The target is ribosome-binding factor A from Buchnera aphidicola.

Target sequence: MLKGCHRAVKLERNLHKEIAIIIQQRLKDPRLNEFITISEVKLSLDLSYAKIFVTFLKEKNKKKIKLMLFVLQRSSSYIRSILNKNIYLRIVPKLFFIHDVSFLNGIFISKLIDKNMPS

Starting minibinder sequence: SEKERQREILMMIFLKAAARGPYSEEDEKKIKSVLKELFGSNADAAYELLKKDPFALLAKAEEKIENQ

This is the structural model for those sequences.
């Protein structure tokens, strides 16, 4: 399926921008001590939820990444309340913060091949 | 509370899906129990949806909890 709706693409762009601002300016949890970048926003077809793909540029520890995803996800209702005030929408989609590993997969796979392919 | 427990299990589902972690047998038991509580006779269909698209299932499950 192609992105055939200009409204969905426009909403994805608005969500990307607004959520990035909210994470940077409004989330003060000390467990979010890394620079968080949103790489992609994907709306579901019925617009009921959005997948928010995030990268953690310097963090490679899987436990800490999991902790940061937990904090972001617990903050989703708060983020939605701010979006509801800032974006003129009838219904703000539910948000799911997902670790974007596409960049890390390329680097990680190369290092894994070099060091330790088969056990 | 019951809603808090259900949300904790949904958070576990989210973290496994979002961070690509495996489910243990104990986790599977908790998942199936929560899906039965939220979806009743549709619990098997909900579990199949979880396997296909965990975020779609999570969105529906959160809606069910909110409407309890």
């Amino acid at each position: 399926m192609l992105k055939g709706c200009h409204r969905a693409v426009k909403l994805e762009r608005n969500l990307h921008k607004e959520i990035a601002i909210i994470i940077q300016q409004r989330l003060k949890d000390p467990r979010l001590n890394e620079f968080i970048t949103i790489s992609e926003v994907k709306l579901s077809l019925d617009l009921s939820y959005a997948k928010i793909f995030v990268t953690f540029l310097k963090e490679k520890n899987k436990k800490k990444i999991k902790l940061m995803l937990f904090v972001l996800q617990r903050s989703s209702s708060y983020i939605r309340s701010i979006l509801n005030k800032n974006i003129y929408l009838r219904i703000v989609p539910k948000l799911f913060f997902i670790h974007d590993v596409s960049f890390l997969n390329g680097i990680f796979i190369s290092k894994l091949i070099d060091k330790n392919m088969p056990s | 509370s019951e809603k808090e427990r259900q949300r904790e299990i949904l958070m576990m589902i989210f973290l496994k899906a979002a961070a690509r972690g495996p489910y243990s047998e104990e986790d599977e038991k908790k998942i199936k129990s929560v899906l039965k509580e939220l979806f009743g006779s549709n619990a098997d269909a909900a579990y199949e949806l979880l396997k296909k698209d965990p975020f779609a299932l999570l969105a529906k499950a959160e809606e069910k909890i909110e409407n309890q």

All structures and outcomes here are computed: a structure prediction model judges each variant, and nothing is measured in an assay.

## Serine at position 62

What does E to S at position 62, in the binder's fourth helix, do? The prediction is essentially unchanged, so the starting design stays. Both residues rest against the target's K94, which suggests that a short polar side chain can serve as well as glutamate here.

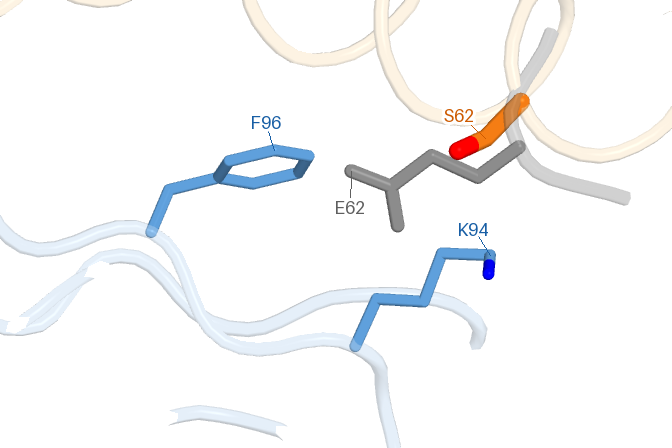
E to S at position 62, with the old side chain in gray, the new one in orange and target residues K94 and F96 in blue. These views use one predicted model apiece and draw its polar contacts as dashes; only those that persist from model to model count as bonds in the text.

## Methionine at position 53

How does the binder fare with D to M at position 53? It comes out far behind in the prediction, and aspartate stays. From a loop, D53 hydrogen-bonds to the target's Y49, a job that methionine's nonpolar side chain is poorly suited to. Losing that bond may be the cause, but the model cannot place this variant reliably, so its contacts are unknown.

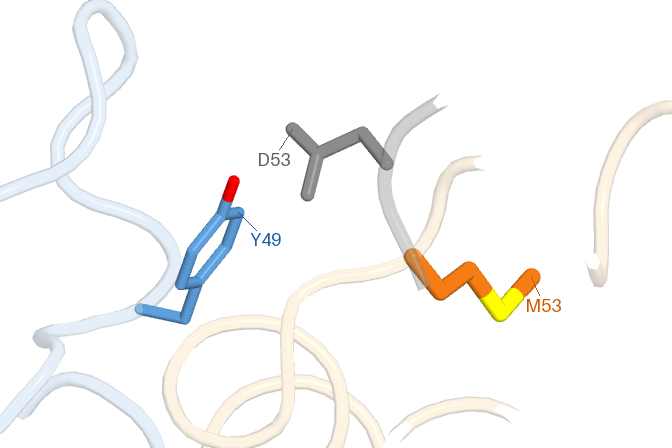
D to M at position 53 beside the target's Y49, with the variant laid onto the earlier design's pose.

## Glycine at position 20

What happens with R to G at position 20, in the loop after the binder's first helix? The modelled interface improves, making this the best design so far. R20 lay against the target's V101, whereas G20 only grazes the target's K66, and the binder's A18 now meets the target's I98. Removing a long, positive side chain may let the end of the helix settle closer.

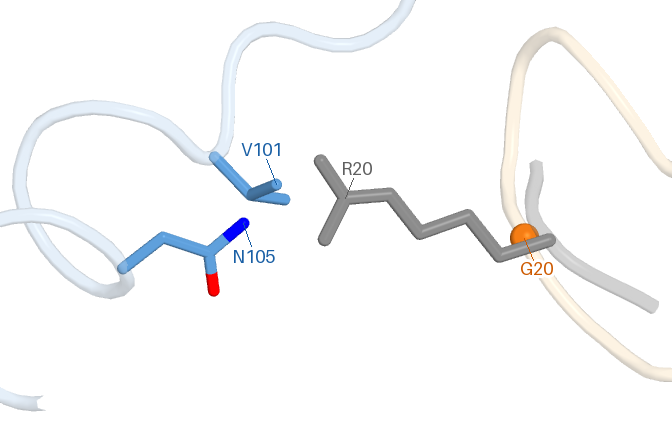
R to G at position 20, with target residues V101 and N105.

## Glutamate at position 21

And next door, G to E at position 21? This variant is predicted to bind more tightly, and the substitution carries forward with G20. G21 had no lasting contact with the target, while E21 lies against its K66 and forms a salt bridge with it. Giving that positive lysine a negative partner is the likely benefit.

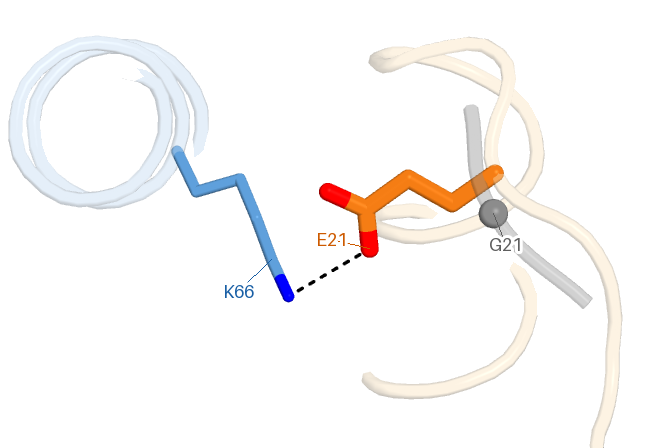
G to E at position 21, with the target's K66.

## Aspartate at position 15

What comes of L to D at position 15, in the binder's first helix? The modelled interface deteriorates sharply, so leucine remains. L15 nestles against the target's hydrophobic L69 and F70, but D15 finds no consistent partner. The binder shifts, its M11 leaves the target's Q73 and R74, and its F14 leaves the target's L69. A short, charged side chain is probably a poor match for this oily patch.

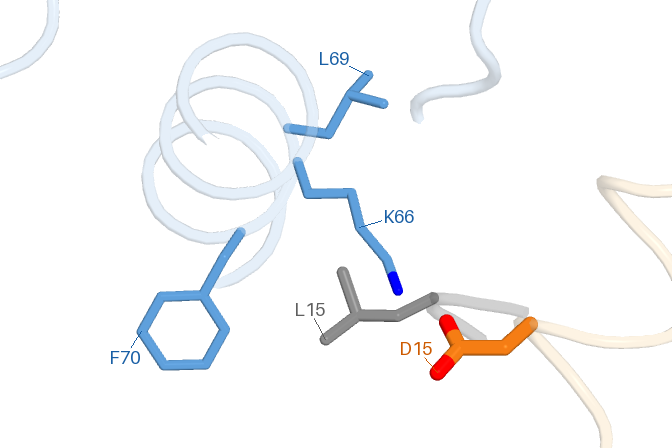
L to D at position 15, with target residues K66, L69 and F70.

## Isoleucine at position 62

Does E to I at position 62 make a difference? It comes out behind in the prediction and is dropped. In the best design so far, E62 forms a salt bridge with the target's K94, while I62 leans on the target's K94 and F96. Elsewhere, the binder's A18 loses a backbone hydrogen bond to the target's H99, and its A19 parts from the target's K66. Since serine was tolerated, isoleucine's branched, nonpolar bulk seems a likelier cause than the lost charge alone.

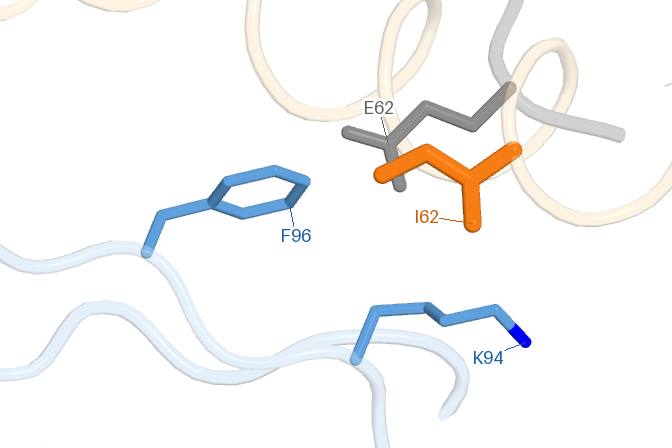
E to I at position 62, with target residues K94 and F96.

## Glutamine at position 21

What is the effect of E to Q at position 21? The variant is predicted to bind much more weakly, and E21 is kept. Glutamine has nearly the same shape but no charge, and the salt bridge to the target's K66 gives way to a glancing touch. The binder's L15 picks up K66, but its A19 loses that lysine and its F14 loses the target's L69. Together with the glycine comparison, this points to negative charge as the useful feature.

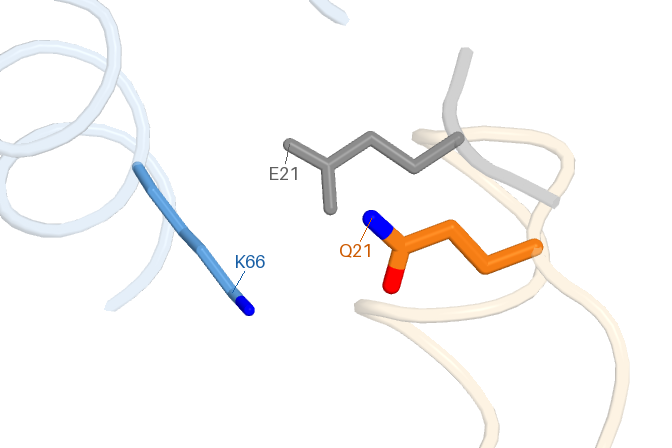
E to Q at position 21, with the target's K66.

## Aspartate at position 18

How does A to D at position 18, late in the binder's first helix, play out? The modelled interface deteriorates, and alanine stays. A18 shares a backbone-to-backbone hydrogen bond with the target's H99. D18 also bonds to that backbone and touches the target's I98.

The binder's L15 and E62 gain contact with the target's K66 and K94, respectively, but its F14 and L15 both leave the target's L69, and its A19 leaves K66. Accommodating a larger, charged residue appears to disturb the helix's packing.

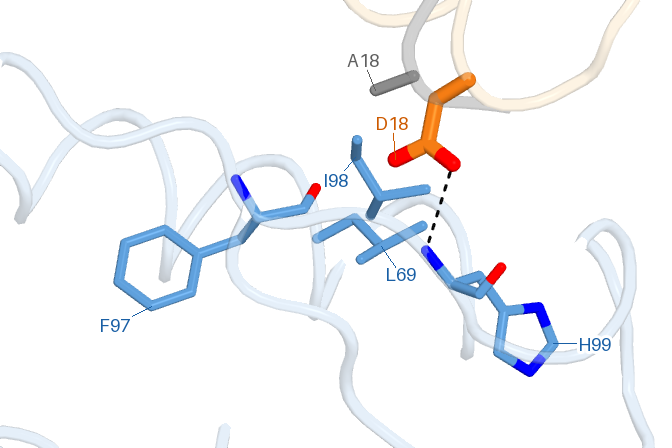
A to D at position 18, with target residues L69, F97, I98 and H99.

## Leucine at position 28

What about E to L at position 28, in the binder's second helix? This variant comes out ahead in the prediction and becomes the best design so far. Neither residue stays in touch with the target, and the only contact change is that the binder's F14 loses the target's L69. The contacts do not explain the gain.

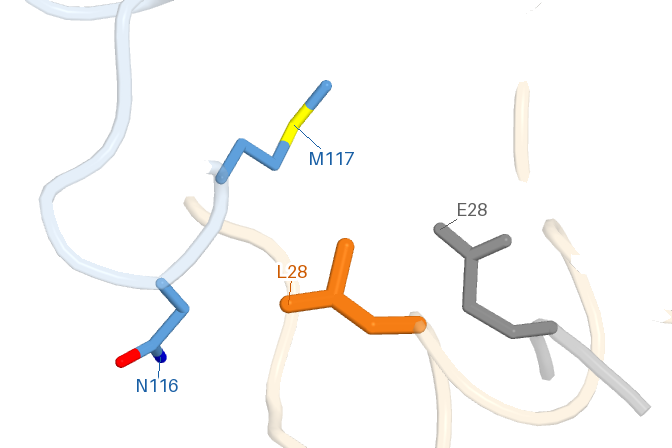
E to L at position 28, with target residues N116 and M117.

## Leucine at position 18

Where does A to L at position 18 leave the binder? It falls far behind in the prediction, and the substitution is discarded. With alanine, the backbone bonds to the target's H99, but with leucine the model finds no dependable arrangement of the complex. A bulky side chain may not fit where the two backbones approach so closely.

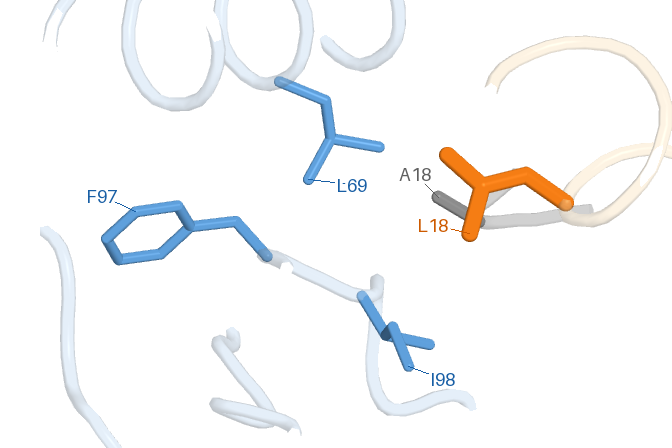
A to L at position 18, with target residues L69, F97 and I98.

## Aspartate at position 19

What follows from A to D at position 19, at the end of the binder's first helix? Predicted binding is much weaker, so the variant is set aside. A19 sits against the target's K66, which D19 scarcely reaches despite its opposite charge. The binder's L15 loses the target's L69, its A18 loses the bond to the target's H99, and its E21 no longer lies along K66. This position may need to meet the hydrocarbon stem of the lysine more than its charged tip.

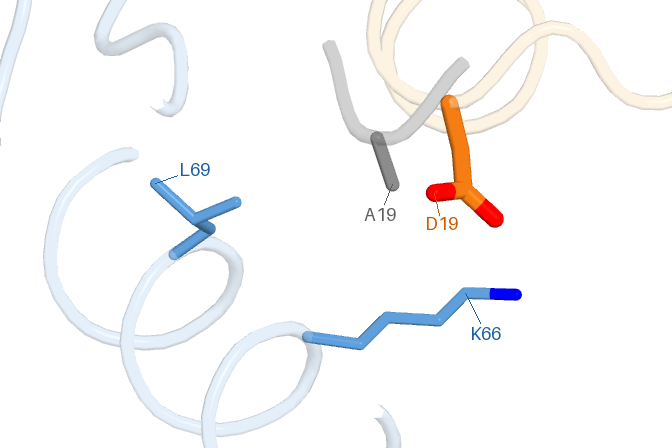
A to D at position 19, with target residues K66 and L69.

## Proline at position 23

How does the complex respond to Y to P at position 23, in the binder's loop after the first helix? The modelled interface deteriorates badly, and tyrosine is retained. Neither residue holds a stable contact with the target, yet the binder shifts and its E21 stops resting on the target's K66. Proline restricts the backbone, so it may reshape the loop that presents E21.

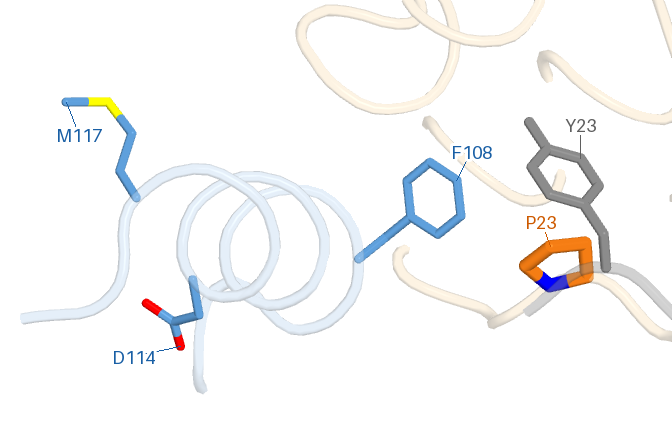
Y to P at position 23, with target residues F108, D114 and M117.

## Valine at position 19

What does A to V at position 19 bring? The variant is predicted to bind more tightly and takes over as the best design so far. Like alanine, valine sits against the target's K66, while the binder's E21 gives up its close packing there but keeps the salt bridge. A somewhat larger nonpolar group may cover the lysine's stem better, which would also fit aspartate's poor showing.

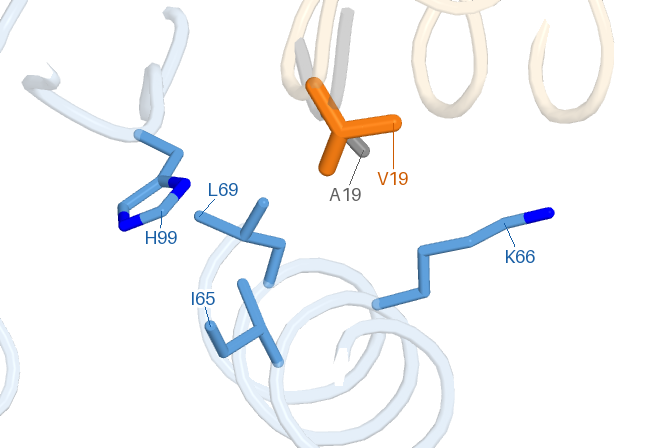
A to V at position 19, with target residues I65, K66, L69 and H99.

## Proline at position 18

How does A to P at position 18 compare? It comes out far behind in the prediction, leaving alanine in place. The model gives no trustworthy placement for this variant. Proline lacks a backbone NH and tends to distort helices, so it could disrupt the hydrogen bond that A18 makes with the backbone of the target's H99.

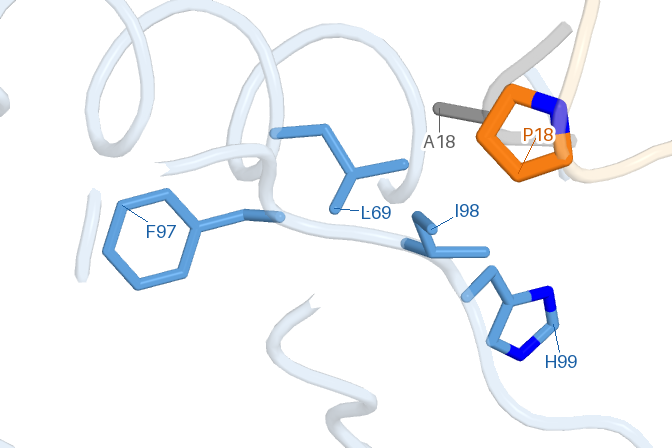
A to P at position 18, laid onto the earlier design's pose, with target residues L69, F97, I98 and H99.

## Glutamine at position 62

What changes with E to Q at position 62? The prediction is about level, and the best design so far keeps its glutamate. In that design E62 touches the target's F96, while Q62 touches both K94 and F96 of the target as the binder shifts. As with serine, an uncharged polar residue seems to be enough.

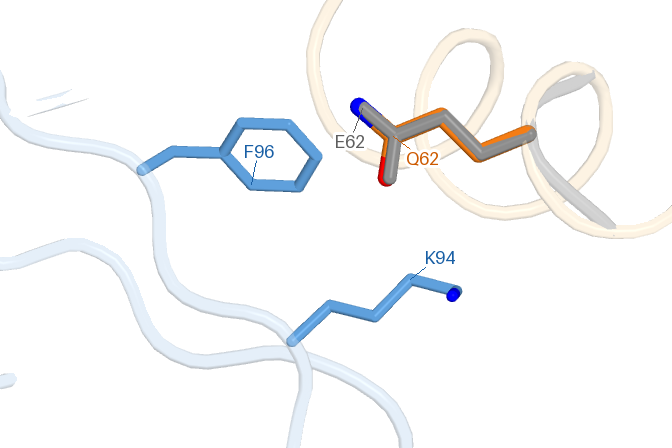
E to Q at position 62, with the old binder laid onto the new pose and target residues K94 and F96 drawn.

## Methionine at position 55

What results from F to M at position 55, in the binder's fourth helix? The variant is predicted to bind far more weakly, and phenylalanine stays. Both side chains contact the target's Y49, K51, F96 and I98, and the binder's E62 even gains a salt bridge to the target's K94, so contact partners alone do not explain the drop. A flat, rigid ring probably fills this partly aromatic surface better than a flexible chain.

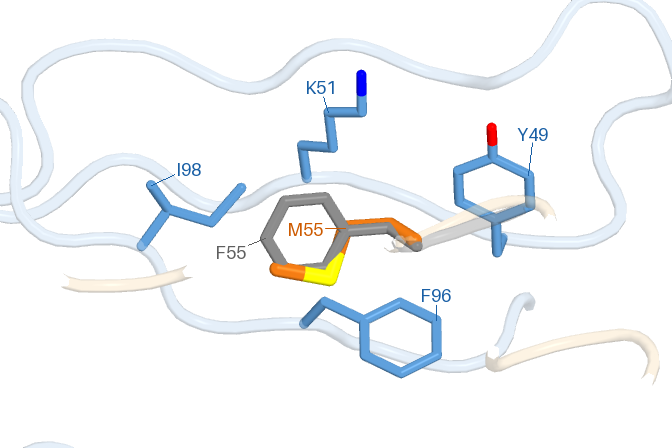
F to M at position 55, with target residues Y49, K51, F96 and I98.

## What the predictions favor

The best design overall combines A to V at position 19, R to G at position 20, G to E at position 21 and E to L at position 28. It comes out far ahead of the start in the prediction, with a confidently modelled interface.

Final sequence: SEKERQREILMMIFLKAAVGEPYSEEDLKKIKSVLKELFGSNADAAYELLKKDPFALLAKAEEKIENQ

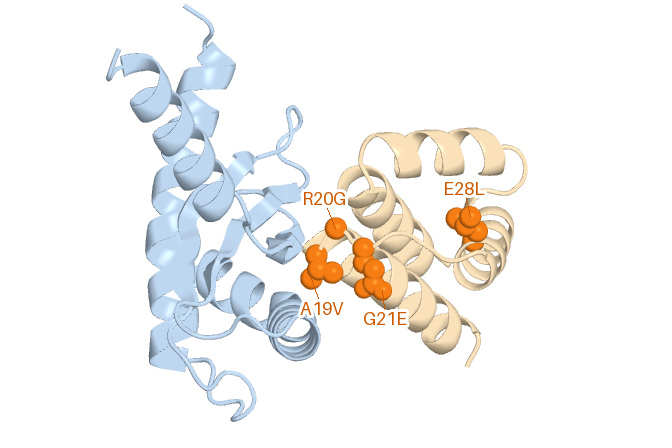
The whole final complex, with the target in pale blue, the binder in pale orange and the side chains that differ from the start as orange spheres.

The predictions favor hydrophobic faces on two binder helices. On the first, M11, F14 and L15 cover the target's L69, F70, Q73, R74, F96 and F97. On the fourth, F55, A56, L58 and A59 cover the target's strands around Y49 and F96. Of these binder positions, only 15 and 55 are tested, and they favor a nonpolar leucine and an aromatic ring, respectively.

Around those faces, the binder does best with a small alanine at 18 for the backbone bond to the target's H99, and with valine at 19 and a negative charge at 21 to meet the target's K66. Aspartate at 53 supplies a hydrogen bond to the target's Y49. Glycine is favored over arginine at 20, and leucine over glutamate at 28, the latter for no clear reason. Position 62 accepts each polar residue tried.

The predictions argue against aspartate at binder positions 15, 18 and 19, bulk at 18, proline at 18 or 23, losing the charge at 21, methionine at 53 or 55, and isoleucine at 62.